Mutating a minibinder against an Ltp family lipoprotein

A tyrosine in a loop of the target, an Ltp family lipoprotein from the Terrabacteria group, lay against several helices of a 93-residue minibinder at once. Around it, the site offered methionines, other tyrosines and polar loop residues. All structures and binding effects here were computed rather than measured, and they may be mistaken.

Target sequence: MANLPTEYKSALNKAYAYSEKMAMSKMGLYNQLTSEYGEKFSPEAAQYAIDNVKADWNSNTLIKARKYQDSMSMSPEAIRDQLTSEYGEKFTQEEADYAIQNLN

Starting binder: MKLTVEEIIERLLEKIEKIAGENVLDARFILLFLYAQSDVATELAEEKSEDLLEFVEELAKIKVESAKEKGEDYEKIEEILKKAFAELKEELK

Backbone model:
Amino acid sequence: MANLPTEYKSALNKAYAYSEKMAMSKMGLYNQLTSEYGEKFSPEAAQYAIDNVKADWNSNTLIKARKYQDSMSMSPEAIRDQLTSEYGEKFTQEEADYAIQNLN
Amino acid sequence: MKLTVEEIIERLLEKIEKIAGENVLDARFILLFLYAQSDVATELAEEKSEDLLEFVEELAKIKVESAKEKGEDYEKIEEILKKAFAELKEELK
């Protein structure tokens, strides 16, 4: 029987909301959940949330890549840098490779 | 007088564009990140009844905070962004 702390359940609910609205990377979502300018969840609650949210990280990466291409006319190489940068989207290299491969 | 998130970011990009160095490239990553989320940022600001420019600045602080948590040298990026936001706020008076 799992008796999750309420904070963990709250963090997971927020993770779904952000995932549905913002196509975030796993680490981007973690930062949003923990930031003092964001949701202020404990690291433990945020880690639980990103481990349990049912998100398609590759799909999110492709959605973002298309956004950068369609809205900002960025080249695939510039998009790759934006997708993986610590100051950008923080997707993994593998996720960025997937997205670039599936760009039009 | 009412700027969209996209217009806010475009003006901020123009302001930092004149600054040389790698610090500007990192500030650009942040601003482009926020640009890509403009529709959602608008919706969230409205849900929270927040001023849009102030909300965008809060989002930028989240990205800077992330770098600080990883032990990155973030101070110059923070300064670049603070100056750009301050200049834009002055223009919109």
């Amino acid at each position: 029987m799992a008796n999750l702390p309420t904070e963990y359940k709250s963090a997971l609910n927020k993770a779904y909301a952000y995932s549905e609205k913002m196509a975030m990377s796993k680490m981007g979502l973690y930062n949003q959940l923990t930031s003092e300018y964001g949701e202020k969840f404990s690291p433990e609650a945020a880690q639980y949330a990103i481990d349990n949210v049912k998100a398609d990280w590759n799909s999110n990466t492709l959605i973002k890549a298309r956004k950068y291409q369609d809205s900002m006319s960025m080249s695939p190489e510039a998009i790759r840098d934006q997708l993986t940068s610590e100051y950008g989207e923080k997707f993994t290299q593998e996720e960025a490779d997937y997205a670039i491969q599936n760009l039009n | 007088m009412k700027l969209t998130v996209e217009e806010i970011i475009e003006r901020l990009l123009e302001k930092i564009e004149k600054i040389a160095g790698e610090n500007v490239l990192d500030a650009r990553f942040i601003l482009l990140f926020l640009y890509a989320q403009s529709d959602v940022a608008t919706e969230l600001a409205e849900e929270k009844s927040e001023d849009l420019l102030e909300f965008v600045e809060e989002l930028a602080k989240i990205k800077v905070e992330s770098a600080k948590e990883k032990g990155e040298d973030y101070e110059k990026i923070e300064e670049i962004l603070k100056k750009a936001f301050a200049e834009l706020k002055e223009e919109l008076k």

That tyrosine was target Y87. The binder met the site mainly through helices 2 and 3. Every mutation below belongs to the binder, and each mutant was built on and compared with the working design, the best one up to that point.

The first mutant was F29Y+Y74F. In helix 2, F29 rested on target D81, Q82, S85 and Y87, while Y74 in helix 4 grazed Y87. The pair was computed to be unfavorable. Y29 kept the same partners, but F74 had no steady contact. Binder I30 lost its backbone hydrogen bond to target Y87 and binder K70 its salt bridge to target E86, suggesting a looser hold on that loop.

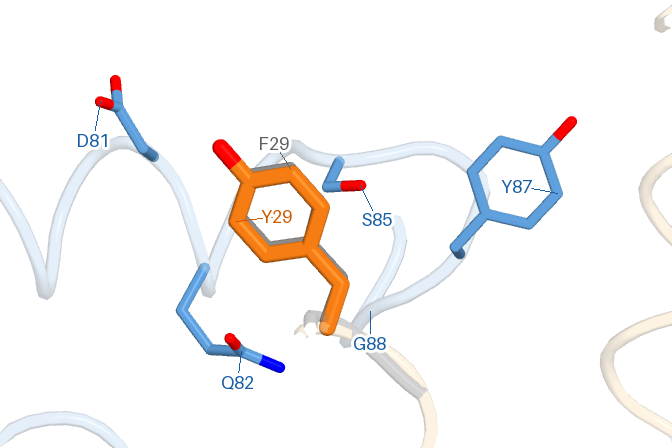
F29Y near target D81, Q82, S85 and Y87, with the old side chain gray, the new one orange and target residues blue. The close-ups each come from a single predicted structure, whose polar contacts are dashed; the text goes by what most predictions agree on, which may be fewer bonds.

D26N+K63Q removed two charges. D26 in helix 2 touched target Y87, and K63 in helix 3 lay against Y87 and G88, hydrogen bonding to the G88 backbone. This mutant was predicted to bind more tightly and became the working design. N26 still touched the tyrosine, and Q63 bonded to the backbone of both target residues. Amides may suit this loop because they offer hydrogen bonds without burying a charge.

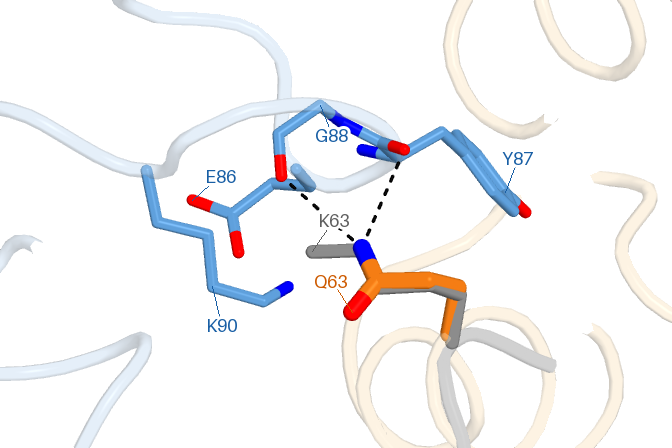
K63Q beside target E86, Y87, G88 and K90.

F29A+I62E removed the ring lying on target D81, Q82, S85 and Y87 and replaced a helix 3 isoleucine that touched target S35 and Y37. It was predicted to be neutral and was not kept. A29 retained its backbone bond to Q82 but packed only on Y87, while E62 hydrogen bonded to target S35 and the E36 backbone. A gain may have offset a loss.

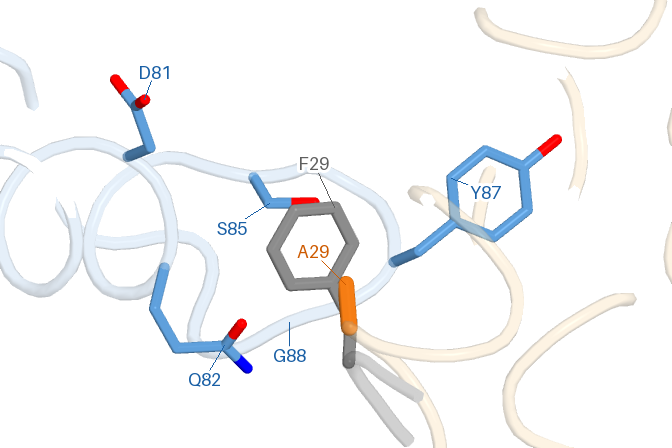
F29A near target D81, Q82, S85 and Y87.

I30R+A36R put arginines into helix 2, where I30 touched target Y87 and bonded to its backbone, and A36 sat against target Y68. The result was computed to be strongly unfavorable. No reliable bound arrangement emerged, so contacts could not explain it, though long charged side chains may not have fitted.

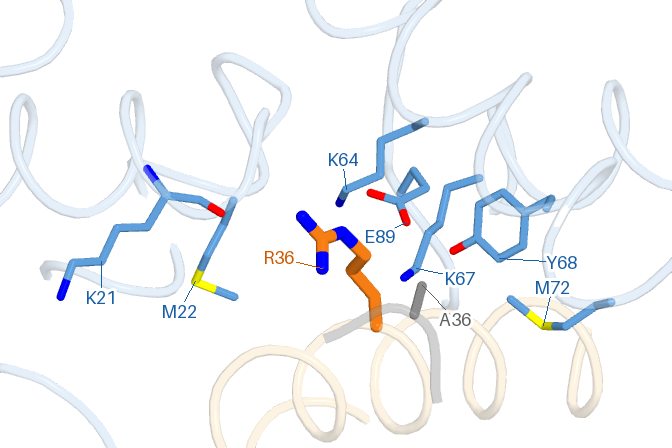
A36R laid onto the earlier design's pose, near target K64, K67, Y68 and M72.

In E65L+Y74V, the helix 3 glutamate had hydrogen bonded to target S35 and the E36 backbone, close to the like charge of E36, and Y74 had skimmed target Y87. Predicted binding was essentially unchanged, and the working design stood. L65 lost steady contact, while V74 and binder E72 packed on Y87. Relief from repulsion and new packing perhaps balanced the lost bonds.

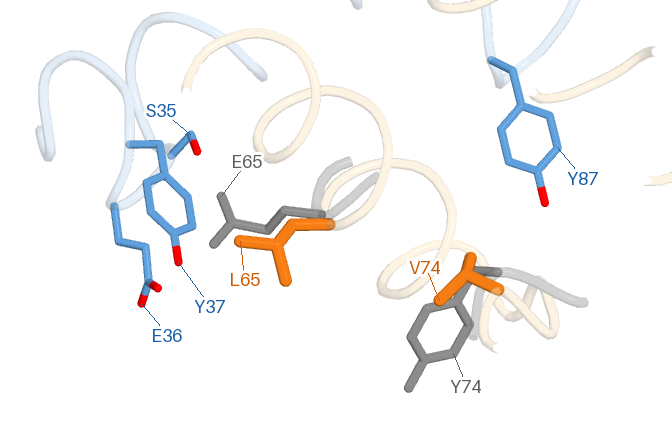
E65L+Y74V with target S35, E36, Y37 and Y87.

I30V+A36S+E58K came next. I30 lay on target Y87 with a backbone bond, A36 on target Y68, and E58 in helix 3 just reached target Y37. The combination was predicted to be beneficial, and all three mutations were carried forward. V30 kept the packing without the bond, S36 hydrogen bonded to target K64 and Y68, and K58 packed on Y37. Binder E72 and Y74 also gained backbone bonds to Y87. Serine plausibly added polar bonds with little bulk, although its share was not isolated.

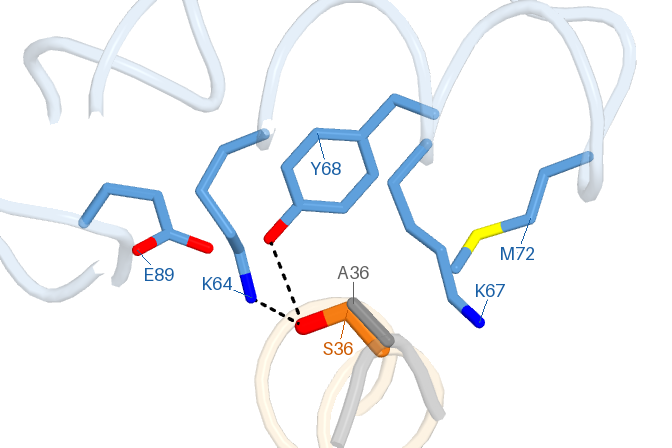
A36S among target K64, K67, Y68 and E89.

V40F+D73E enlarged a helix 2 valine resting on target M22 and a helix 4 aspartate that brushed target Y87. Weaker binding was predicted, so it was dropped. F40 reached target Y18 as well as M22, E73 remained marginal, and binder E72 lost its backbone bond to Y87. The rigid ring may have shifted the fit.

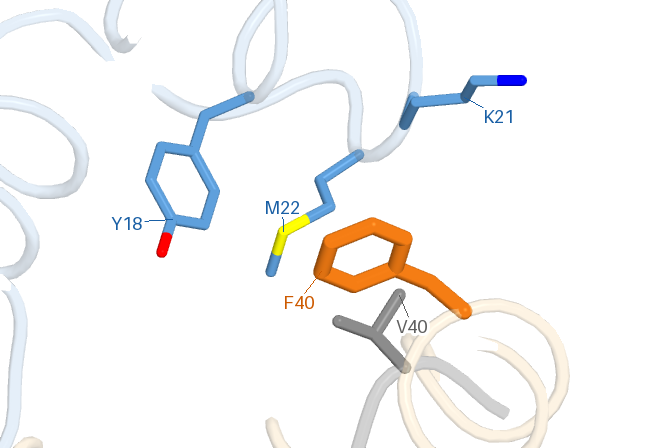
V40F beside target Y18, K21 and M22.

N26V+F33L+I62V changed the binder's contacts with target Y87, with E89, and with S35 and Y37, respectively. This mutant was predicted to bind much more weakly. The new side chains kept those partners, with L33 adding target G88 and V62 adding Q32. However, binder S36 lost its bond to target Y68, K58 left target Y37, and E65 approached the like charge of target E36. These indirect changes may have outweighed the added packing.

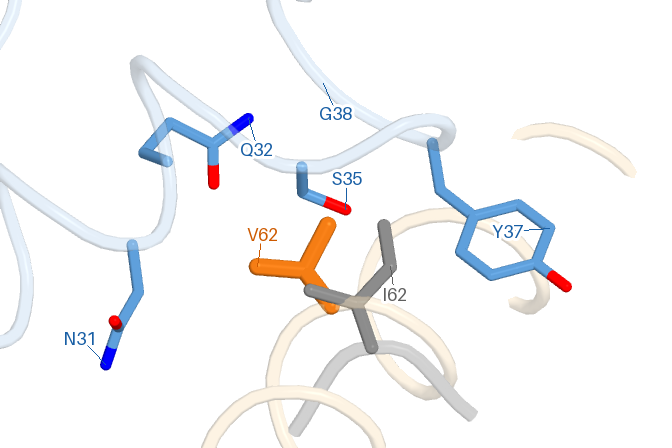
I62V near target Q32, S35 and Y37.

F33T+I62F took away the ring on target E89 and placed one where isoleucine met target S35 and Y37. It was computed to be neutral and was set aside. T33 hydrogen bonded to target Q82 and touched G88, while F62 also reached target N31. These gains may have compensated for the loss of binder S36's bond to target Y68 and of helix 4's backbone bonds to Y87.

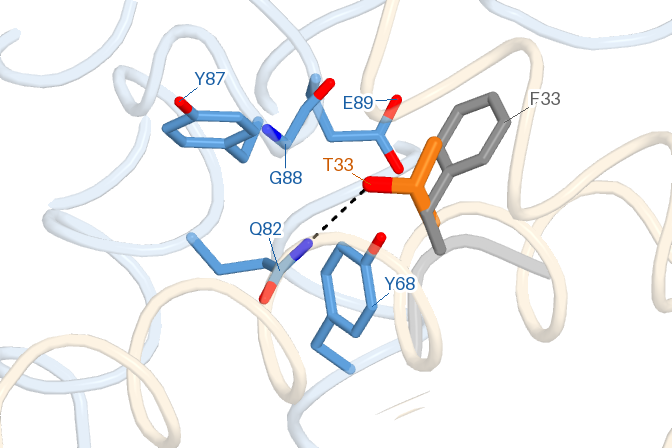
F33T near target Q82, G88 and E89.

F33M+D73Y again replaced the ring on target E89, along with the aspartate at the fringe of Y87. The pair was predicted to be deleterious and was discarded. M33 still touched E89 and Y73 stayed peripheral, but binder S36 and E72 lost their bonds to target Y68 and Y87. Methionine, unlike threonine, brought no hydrogen bond in exchange, which may have mattered.

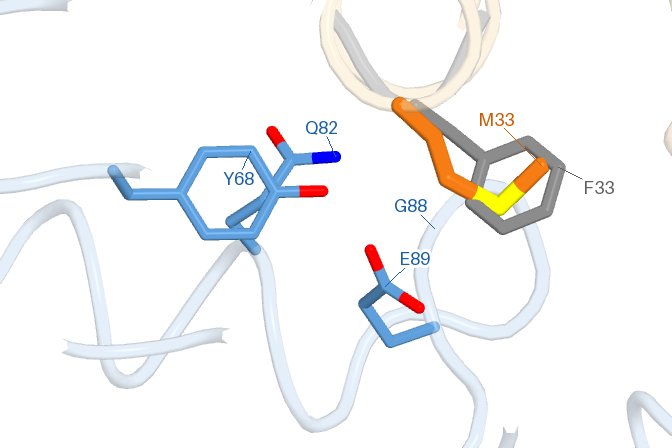
F33M near target Q82, G88 and E89.

N26I+I62L+A67L altered N26 on target Y87, I62 on target S35 and Y37, and the helix 3 alanine against target E86 and Y87. A large loss of affinity was predicted. I26 stayed on Y87, L62 added target Q32, and L67 gave up E86. Binder V30, E72 and Y74 lost their packing or backbone bonds with Y87, suggesting that bulkier neighbors had crowded the tyrosine.

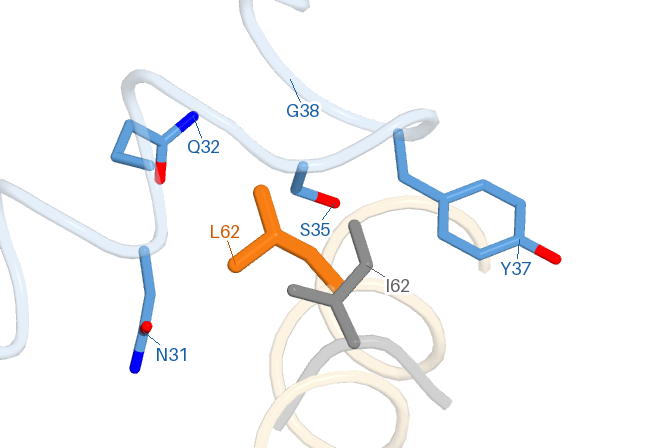
I62L beside target Q32, S35 and Y37.

Y35W+I62E changed a helix 2 tyrosine lying on target M72 and the isoleucine against target S35 and Y37. It was computed to be favorable and became the working design. W35 spread across target K67, Y68, S71 and M72, and E62 hydrogen bonded to target S35 and the E36 backbone. Broader ring packing and a polar match to the loop probably outweighed the backbone bonds that helix 4 lost. I62E had earlier been neutral alongside F29A, so neither mutation could claim the gain alone.

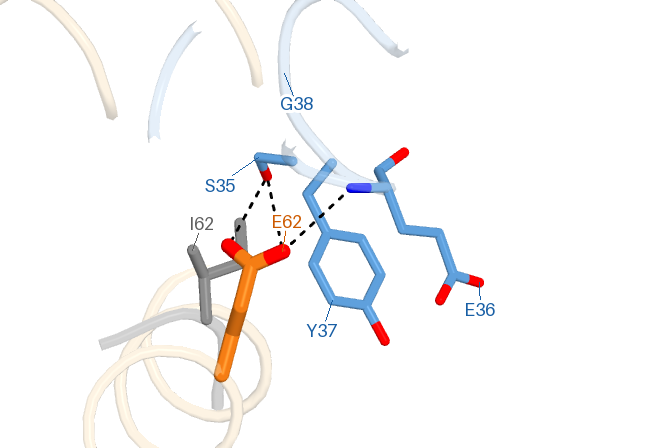
I62E with target S35, E36 and Y37.

L25K+V40L+D73K combined two positions lacking steady contact with V40, which now touched target Y18 and M22. The effect was predicted to be neutral, and nothing was adopted. K25 formed a salt bridge with target D81, L40 also reached target Q32, and K73 stayed clear. Binder D39 and L44 left target M22 and G38, perhaps cancelling the gains.

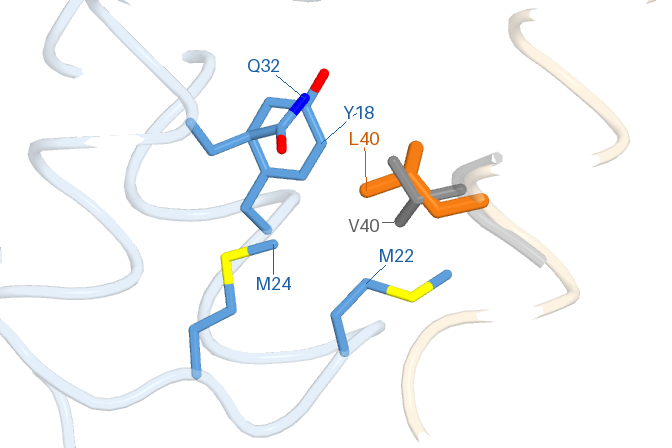
V40L among target Y18, M22 and Q32.

F29W+F33M+E62L replaced the ring on target D81, Q82, S85 and Y87, the ring on G88 and E89, and the glutamate bonded to target S35 and E36. The mutant was computed to be markedly unfavorable. W29 and M33 found no new partners, L62 could not make the glutamate's bonds, and binder S36 lost its bond to target Y68. Lost polar contacts were a likely contributor.

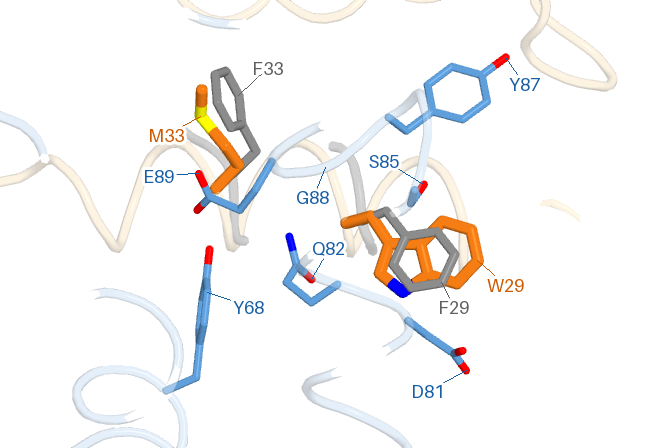
F29W+F33M near target D81, Q82, Y87, G88 and E89.

For V40L+A67S, the old residues touched target Y18 and M22, and target E86 and Y87, respectively. Binding was predicted to stay about the same, so the working design remained. S67 hydrogen bonded to target K90 and the E86 backbone. L40 again reached target Q32, while binder Q37, D39 and L44 each lost packing, apparently an even trade.

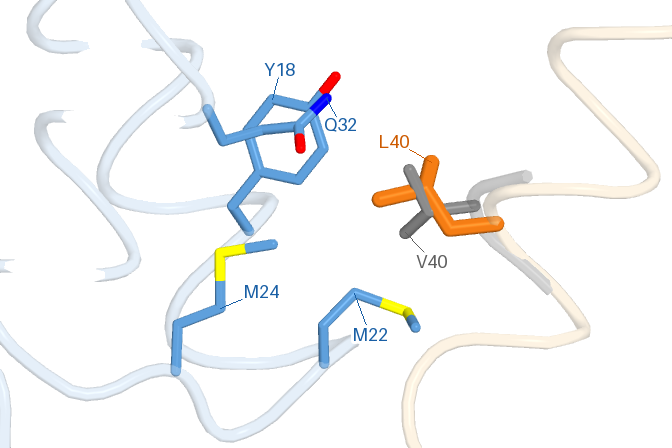
V40L near target Y18, M22, M24 and Q32.

F29A+L44Q+D73K removed the ring on target D81, Q82, S85 and Y87, a helix 2 leucine on target G38, and an aspartate with no steady partner. It was predicted to be neutral and was not retained. A29 kept only its Q82 bond and Y87 packing, Q44 bonded to the target Y37 backbone, and K73 made no steady contact. A second neutral result with F29A suggested that the ring was dispensable.

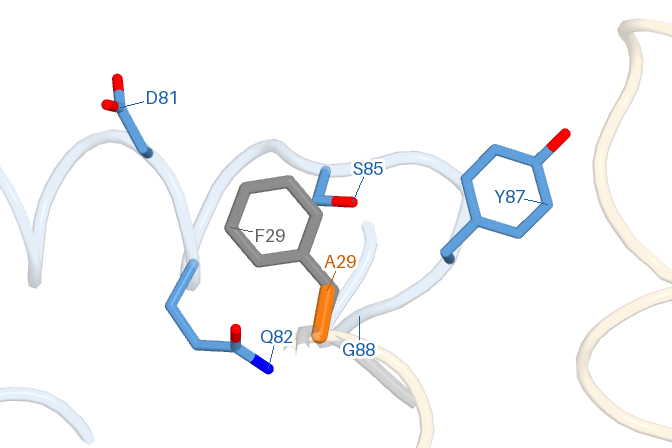
F29A beside target D81, Q82, S85 and Y87.

V40L+A67S+K83E revisited the valine on target Y18 and M22 and the alanine on E86 and Y87, adding a charge reversal at a helix 4 position with no steady contact. It too was computed to be neutral and was left behind. The contacts repeated those of V40L+A67S, and E83 found no partner, so the reversal seemed to matter little.

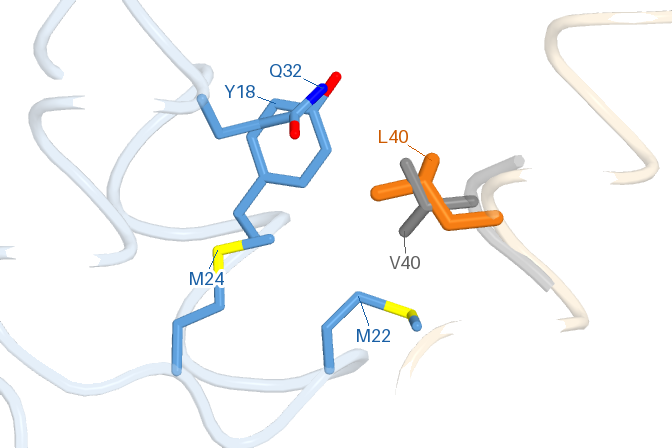
V40L with target Y18, M22, M24 and Q32.

W35M+Q37S+K58L changed the tryptophan covering target K67, Y68, S71 and M72, the helix 2 glutamine on target M22 and M24, and the lysine on target Y37. This mutant was predicted to bind more weakly. M35 held only M72, S37 scarcely reached the target, and L58 stayed on Y37. Binder L32 also lost its contacts with target Y68 and M72. The shrunken packing surface was the likely cause.

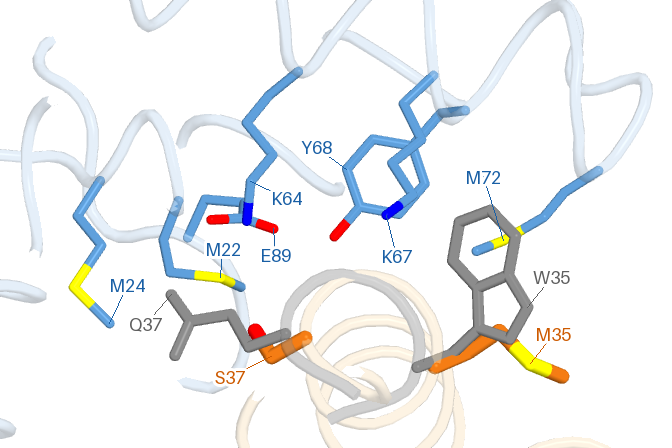
W35M+Q37S near target M22, M24, K67, Y68 and M72.

The best design overall therefore carried D26N+I30V+Y35W+A36S+E58K+I62E+K63Q. It had a confidently modelled interface and was predicted to bind much more tightly than the start.

Final binder: MKLTVEEIIERLLEKIEKIAGENVLNARFVLLFLWSQSDVATELAEEKSEDLLEFVEKLAKEQVESAKEKGEDYEKIEEILKKAFAELKEELK

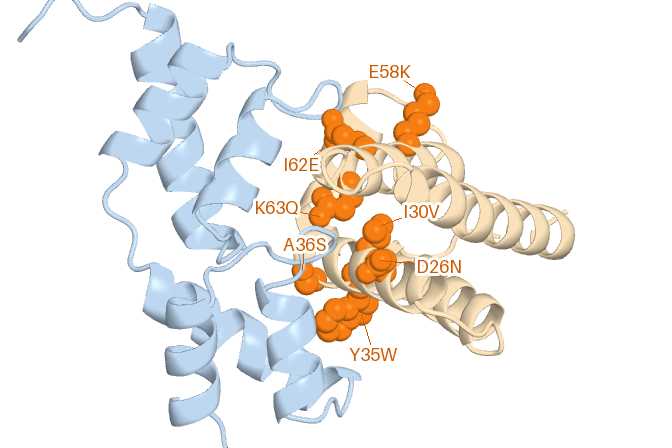
The final complex, with the target pale blue, the binder pale orange and the side chains that differ from the start as orange spheres.

Because mutations came in groups, the preferences at single positions remained inferences. Around target Y87, the predictions favored amides at binder positions 26 and 63, valine at 30 and a small residue at 67. On the target helix bearing K64 and Y68, they favored a broad tryptophan at binder 35 and a small, hydrogen-bonding serine at 36. Along target S35 to Y37, they favored glutamate at binder 62 and lysine at 58. Binder 29 accepted phenylalanine or alanine, 33 phenylalanine or threonine, and 40 valine or leucine.

The predictions argued against arginines at binder 30 and 36 together, branched hydrophobes at 26, larger rings at 29, leucine or methionine at 33, phenylalanine at 40, valine or leucine at 62, and leucine at 67. Overall, they favored ring packing across target K67 to M72, with modestly sized neighbors and hydrogen bonds along the target's loops.